Researcher: A proline in a loop of this hydrogenase formation protein has several side chains of a 68-residue minibinder gathered around it.

The target is: MTDAPALSARIETAFARIAATRMAGVPVMNPALSVAMRGVHRHGGHWVGVLVTPWFMNLLLLPMTDEGPRRVGEKAALALPSGSYEGIWGHEDELGGYWSCSLFSPMFDFADQETAVATADAALAEIMAAPKPDADDDGMATIWAGNPAVPPPAKTEPAPSPSRRALFGLGQTGPWQAGS

The starting binder is: SEKEKSKEELKEVLKEIAKLLREIFKLDVDVDFDADGFRLTINGFTIYFSKLESAEKFLKYLEERLKQ

In silico complex, binder last:
């Protein structure tokens, strides 16, 4: 597809069908929410936007040109203006292959669609903004996404063994880094 | 430490959630633990749980749904 509104509608149609079929009745679904594709635009050879569903809110990158086959579940680092994001390759017949990066899941903290959509729009703006020295240094945009843009592991050295940096989660819990 | 205790609790809660989803709801569920959080893959879609509170709320929801 060649324009943003048409692609947005196609993504929404595909995921609304998934919500009504493959994900129907699955308990992780937040019934207050529905499928919404937000802010579709072109960036660096991909269509980029944020997909809201009852079970996750994900950044999507859809290649504009056929990149050949990839294994569903394949991981890659996605370079975006605000930093690096872990993408996971997915495939849906109506869309072809695409990168997906978790921003929020599960979706139960969203009481209504308006709040979920506002969060998606804000997350996309933060993801696509050039990093500022004093802003988002704590990884706020990636924290709400569950993205591992926590401070990189300071070192791989094991000593002291229990000094591994914790994974930085939402709220005030520090980063939850796996220990060795 | 408190952080390691919470991480172990989250792991155990997610295992229990996965068991319920597989056995009672008959869903295709996998659990994976990585450096940045814990994942449930449900019917091919990944749900990240980074906070114990979120996982505990979901488990409680599942248990209450089973009482009905």
């Amino acid at each position: 597809m060649t324009d943003a509104p048409a692609l947005s509608a196609r993504i929404e149609t595909a995921f609304a069908r998934i919500a009504a079929t493959r994900m129907a009745g699955v308990p992780v679904m937040n019934p207050a929410l529905s499928v919404a594709m937000r802010g579709v635009h072109r960036h660096g050879g991909h269509w980029v936007g944020v997909l809201v569903t009852p079970w996750f809110m994900n950044l999507l990158l859809l290649p504009m040109t056929d990149e050949g086959p990839r294994r569903v579940g394949e991981k890659a680092a996605l370079a975006l203006p605000s930093g690096s994001y872990e993408g996971i390759w997915g495939h849906e017949d109506e869309l072809g292959g695409y990168w997906s990066c978790s921003l929020f899941s599960p979706m139960f903290d969203f009481a209504d669609q308006e709040t979920a959509v506002a969060t998606a729009d804000a997350a996309l703006a933060e993801i696509m903004a050039a990093p500022k020295p004093d802003a988002d240094d704590d990884g706020m945009a990636t924290i709400w996404a569950g993205n591992p843009a926590v401070p990189p592991p300071a070192k791989t050295e094991p000593a002291p063994s229990p000094s591994r940096r914790a994974l930085f989660g939402l709220g005030q819990t520090g980063p939850w880094q796996a220990g060795s | 430490s408190e952080k390691e205790k919470s991480k172990e609790e989250l792991k155990e809660v997610l295992k229990e959630i996965a068991k319920l989803l597989r056995e009672i709801f008959k869903l295709d569920v996998d659990v994976d633990f990585d450096a940045d959080g814990f994942r449930l893959t449900i019917n091919g879609f990944t749900i990240y749980f980074s906070k114990l509170e979120s996982a505990e709320k979901f488990l409680k929801y599942l248990e209450e749904r089973l009482k009905q």

Modeller: That is the target's P27, near a largely hydrophobic patch around its W55. All structures here are computed, and whether a mutation strengthens, weakens or preserves binding is predicted rather than measured.

Researcher: Take binder mutations L21F and D36N together. L21, in the first helix, rests on target P27, while loop residue D36 has no steady contact. Does this mutant show enhanced affinity over the starting design?

Modeller: No, predicted affinity is diminished, so the start remains the working design. F21 still meets P27 and N36 makes no lasting contact. The pose shifts, and binder K57 gains a salt bridge to target D109. Either mutation could be responsible.

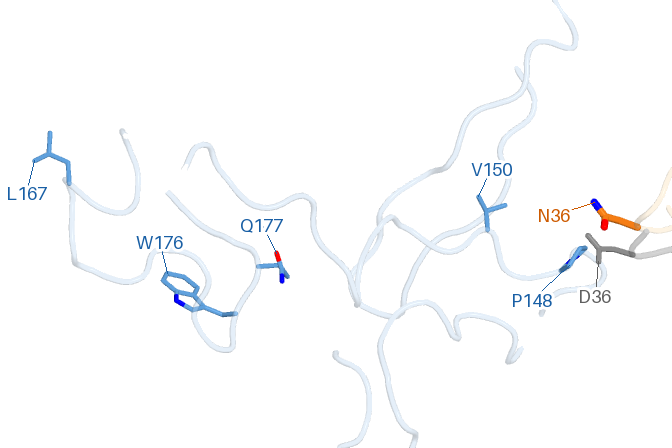
D36N near target P148, V150 and W176, with the old side chain gray, the new one orange and target residues blue. Each close-up shows one of several predicted models, with close polar atoms joined by dashes; only those that persist from model to model count as bonds in the text.

Researcher: S6, also in the first helix, has no regular target partner. Is S6W a stronger binder or a weaker one?

Modeller: Neither; it is predicted to bind equivalently and is not kept. The K57 bridge to target D109 appears again, but the tryptophan finds no steady contact, so its extra surface probably goes unused.

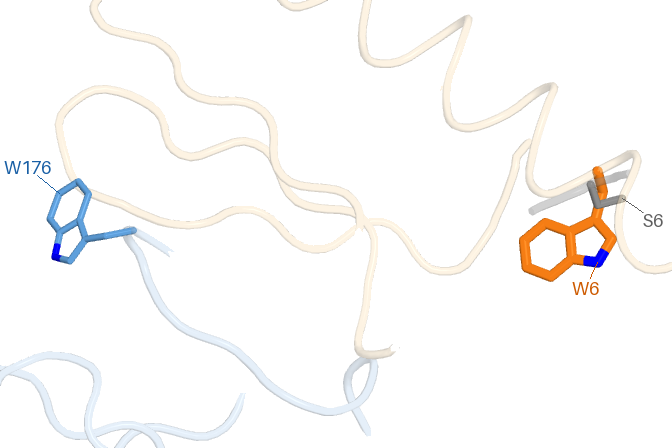
S6W with target W176.

Researcher: Binder S50, in the loop after the third strand, only grazes target L170. What is the expected outcome of S50R?

Modeller: Probably improved binding, and this becomes the working design. In an adjusted pose, R50 hydrogen-bonds to S102 on a target strand. Arginine's length plausibly reaches a polar partner that serine cannot.

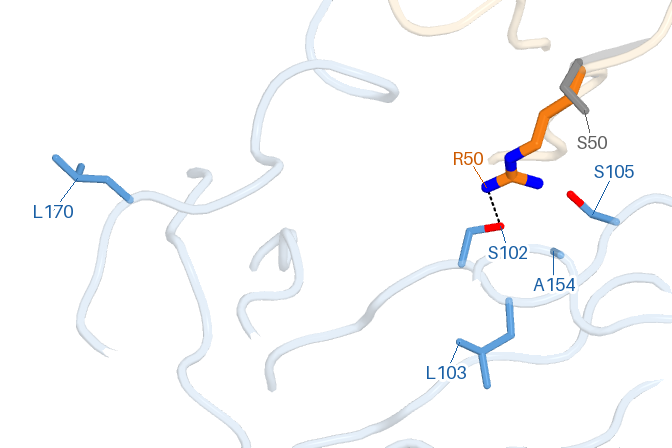
S50R with target S102, L103, S105 and L170.

Researcher: R65, in the binder's second helix, lies against target P27. What does R65M do to affinity?

Modeller: It leaves predicted affinity about where it is, so R65 stays. Methionine also lies against P27, suggesting that this contact needs no positive charge.

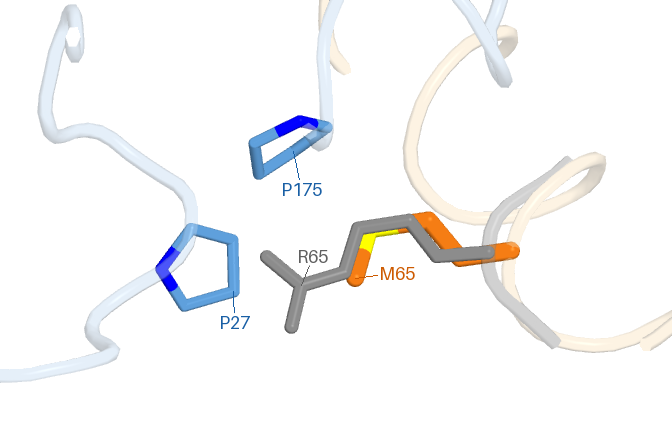
R65M with target P27 and P175, the old binder laid onto the new pose.

Researcher: Now pair F58L with R65Q. In that same helix, F58 touches target P27, V28 and F108, and R65 touches P27. Is affinity enhanced?

Modeller: No, it is predicted to be comparable, and neither is kept. L58 retains the same partners, Q65 loses P27, and binder S54 picks up target P106. Leucine seems an adequate hydrophobic substitute, and the contact from 65 looks dispensable, though opposing effects could cancel.

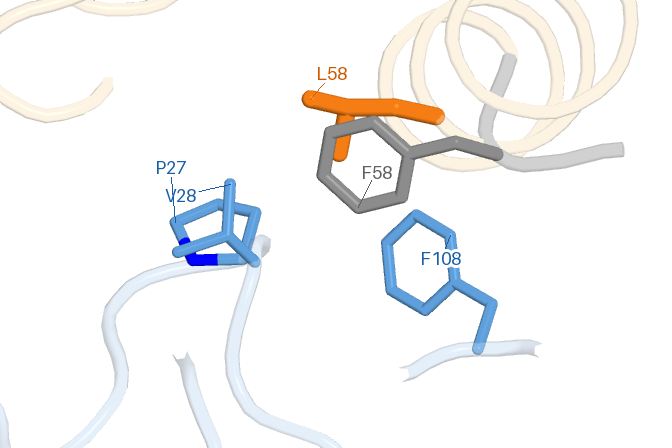
F58L with target P27, V28 and F108.

Researcher: Binder F45, on the third strand, nestles among target F15, I18, R22, M23, W55 and F56. Combining F45Y with R65A, at the P27 contact, do we get a stronger or weaker binder?

Modeller: A much weaker one, by prediction, and it is dropped. Y45 keeps the same neighbours and A65 loses P27. The shifted pose pairs binder D34 with target K75 and sets binder Y48 against target I88. Since position 65 tolerates other replacements, I suspect the tyrosine's hydroxyl fits this pocket poorly, but neither mutation is isolated.

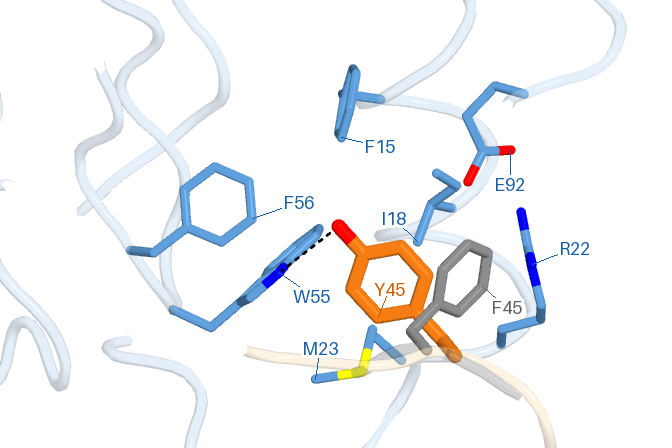
F45Y with target F15, I18, M23, W55 and F56, the old binder laid onto the new pose.

Researcher: L62, in the second helix, also leans on target P27. What should we expect from L62F?

Modeller: Probably diminished binding, so leucine stays. F62 still touches P27, and the contacts alone don't explain the loss. The larger ring may crowd the group around the proline.

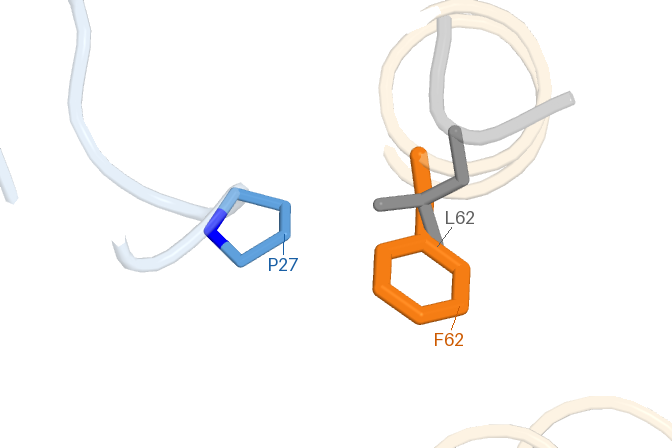
L62F with target P27.

Researcher: What does L21F alone do to affinity, replacing the first helix's leucine against target P27?

Modeller: It reduces predicted affinity and is set aside. F21 reaches P27, but the pose moves and binder Y61 loses its contact there. The added bulk may displace a neighbour, which could also account for the result with D36N.

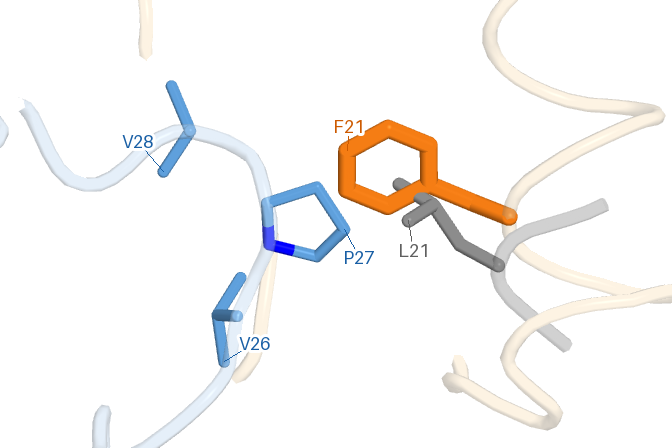
L21F with target V26, P27 and V28.

Researcher: Binder R50 hydrogen-bonds to target S102. Does R50L enhance affinity?

Modeller: No, the prediction is diminished affinity, and R50 remains. Leucine merely brushes target V150. Its side chain cannot hydrogen-bond, which supports the idea that arginine's bond matters.

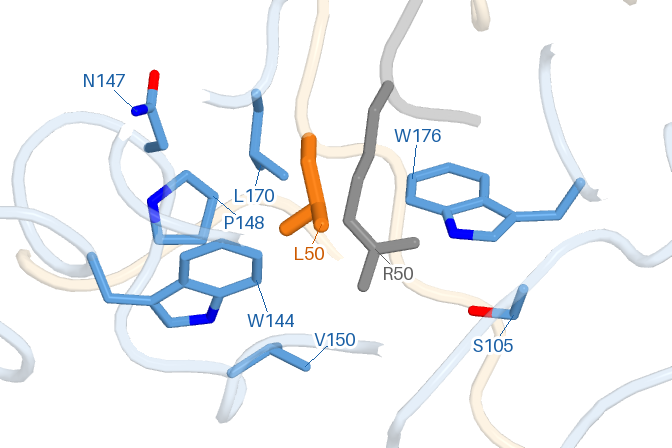
R50L with target S105, P148, V150 and L170.

Researcher: Consider I47V with R50A. I47, on the third strand, contacts target V28, W55, S105 and P106, while R50 bonds to S102. Stronger or weaker?

Modeller: Weaker in the predictions, so neither is carried forward. The shorter V47 loses W55 while keeping its other partners, and A50 has no steady contact. Losing the arginine might suffice, so valine's own cost is uncertain.

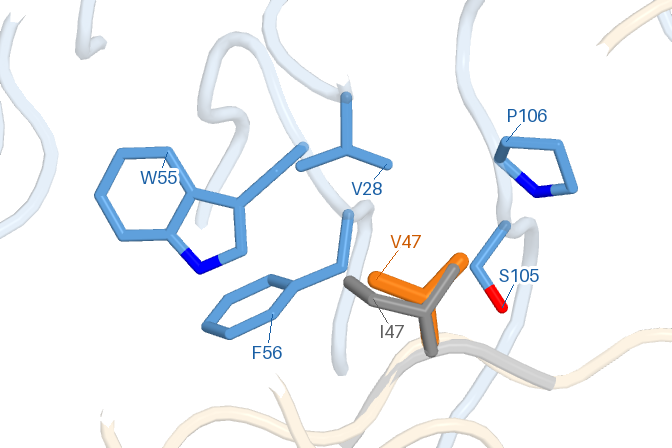
I47V with target V28, W55, S105 and P106.

Researcher: G37, on the binder's second strand, makes no consistent target contact. What is expected of G37Y?

Modeller: Probably unchanged binding, and glycine stays. The tyrosine settles against target N147 and P148, but that new contact brings no evident benefit.

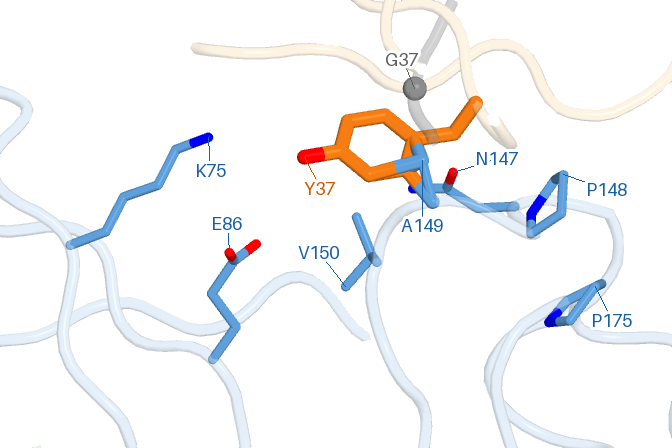
G37Y with target N147, P148 and V150.

Researcher: Back to binder L21 on target P27: what does L21V do to affinity?

Modeller: It sharply reduces predicted affinity and is discarded. V21 still touches P27, but the pose changes and binder R65 comes away from the proline. With both larger and smaller replacements faring worse, leucine's shape seems important. Valine is also less favorable in helices.

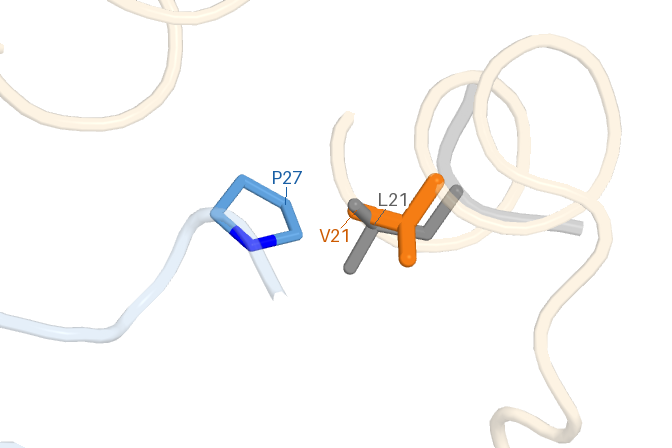
L21V with target P27, the old binder laid onto the new pose.

Researcher: Take F45L with F49A, both on the third strand. F45 occupies the target's W55 pocket, and F49 rests on target P106. Is affinity enhanced?

Modeller: No, it is predicted to be greatly diminished, and both phenylalanines stay. L45 keeps R22, M23 and W55 but loses F15, I18 and F56. Neither A49 nor binder I47 holds P106, although the D34 bridge to target K75 appears. Thinner packing at either site could explain the drop.

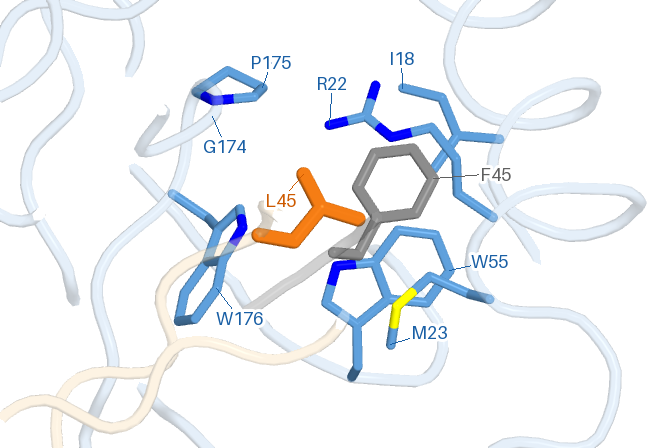
F45L with target I18, R22, M23 and W55.

Researcher: What about F45Q with R65M, changing the binder's ring in the W55 pocket and its arginine on P27? A stronger or a weaker binder?

Modeller: A stronger one, as modelled, and both enter the working design. Q45 touches target I18, M23 and W55 and hydrogen-bonds to W55, while M65 only skims P27. In the shifted pose, binder D34 pairs with target K75 and binder I42 meets target V26. However, binder Y61 leaves P27, and binder D36 approaches the like-charged target E86.

R65M alone makes little difference, so glutamine is the likely source of the gain. Its hydrogen bond may more than repay the lost packing, and neither tyrosine nor leucine shows that bond.

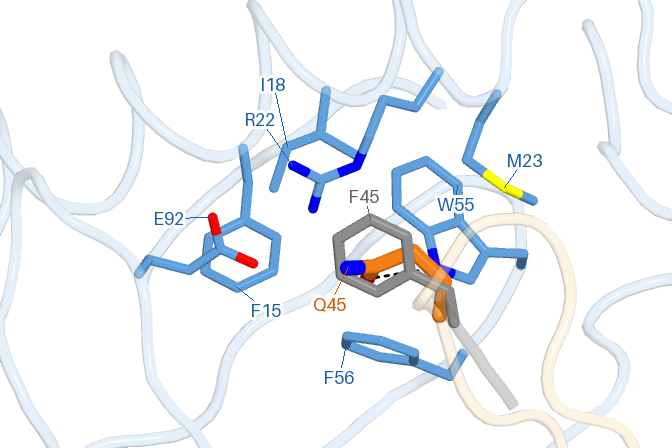
F45Q with target I18, M23, W55 and F56.

Researcher: Binder Q45 now sits against target I18 and M23 and bonds to W55. What is the expected outcome of Q45R?

Modeller: Probably greatly diminished binding, so Q45 stays. The mutant has no reliable predicted placement, leaving no contacts to interpret. A long, positive side chain may be hard to fit in a mostly hydrophobic pocket beside target R22.

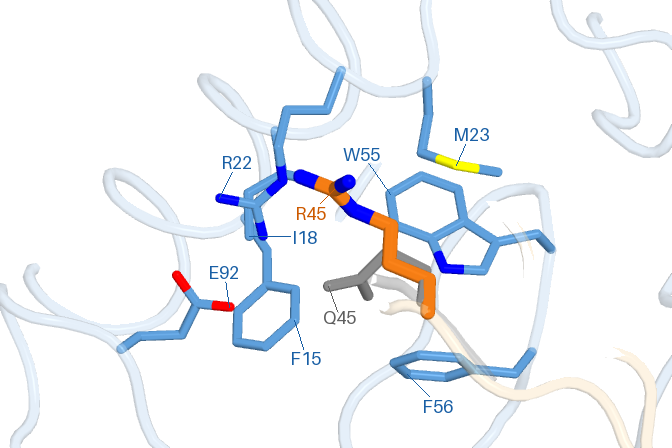
Q45R with target I18, R22, M23 and W55, the mutant laid onto the earlier design's pose.

Researcher: Binder Y48, on the third strand, touches target I88 and S102, and its backbone hydrogen-bonds to S105. What does Y48E do to affinity?

Modeller: It raises predicted affinity and joins the working design. E48 gives up I88 but keeps S102 and the backbone bond. Binder R39 gains a salt bridge to target E86, R50 settles against S102, and Y61 returns to P27, while I42 loses V26. Removing the ring may give the binder's arginines room, though glutamate itself gains no partner.

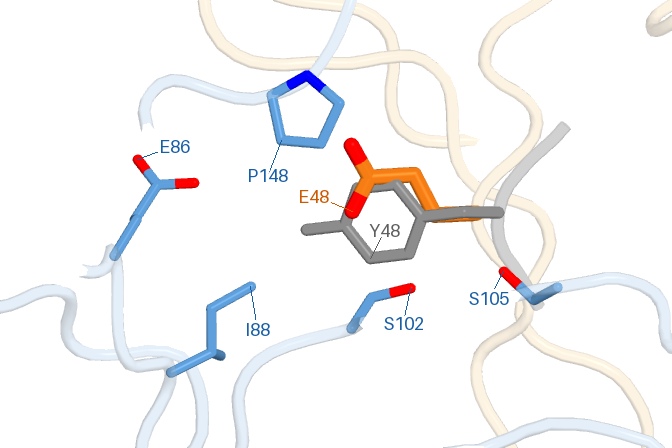
Y48E with target E86, I88, S102 and S105.

Researcher: Which design is best overall?

Modeller: The one carrying F45Q, Y48E, S50R and R65M. It is predicted to bind far better than the start, with a confidently modelled interface.

Its sequence is: SEKEKSKEELKEVLKEIAKLLREIFKLDVDVDFDADGFRLTINGQTIEFRKLESAEKFLKYLEEMLKQ

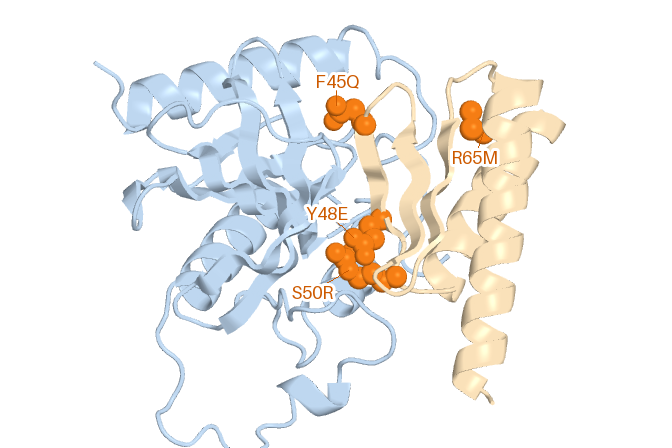
The final complex, with the target pale blue, the binder pale orange and side chains that differ from the start as orange spheres.

Researcher: What does this target want from a binder?

Modeller: The predictions favor a hydrophobic cluster around target P27, formed by binder L21, F25, F58, Y61 and L62. Leucine is preferred at 21 and 62, whereas 65 is forgiving.

Along the binder's third strand, they favor glutamine at 45, bonding to target W55, and glutamate over tyrosine at 48, with the backbone bond to target S105 preserved. I47 and F49 cover target P106 and seem worth retaining, though neither is changed alone. Just beyond, arginine at 50 bonds to target S102. Binder D34, D36 and R39 add salt bridges to target K75 and E86.

The predictions argue against phenylalanine at 21 or 62, valine at 21, arginine at 45 and a nonpolar residue at 50. Large aromatics at 6 or 37 offer no expected gain.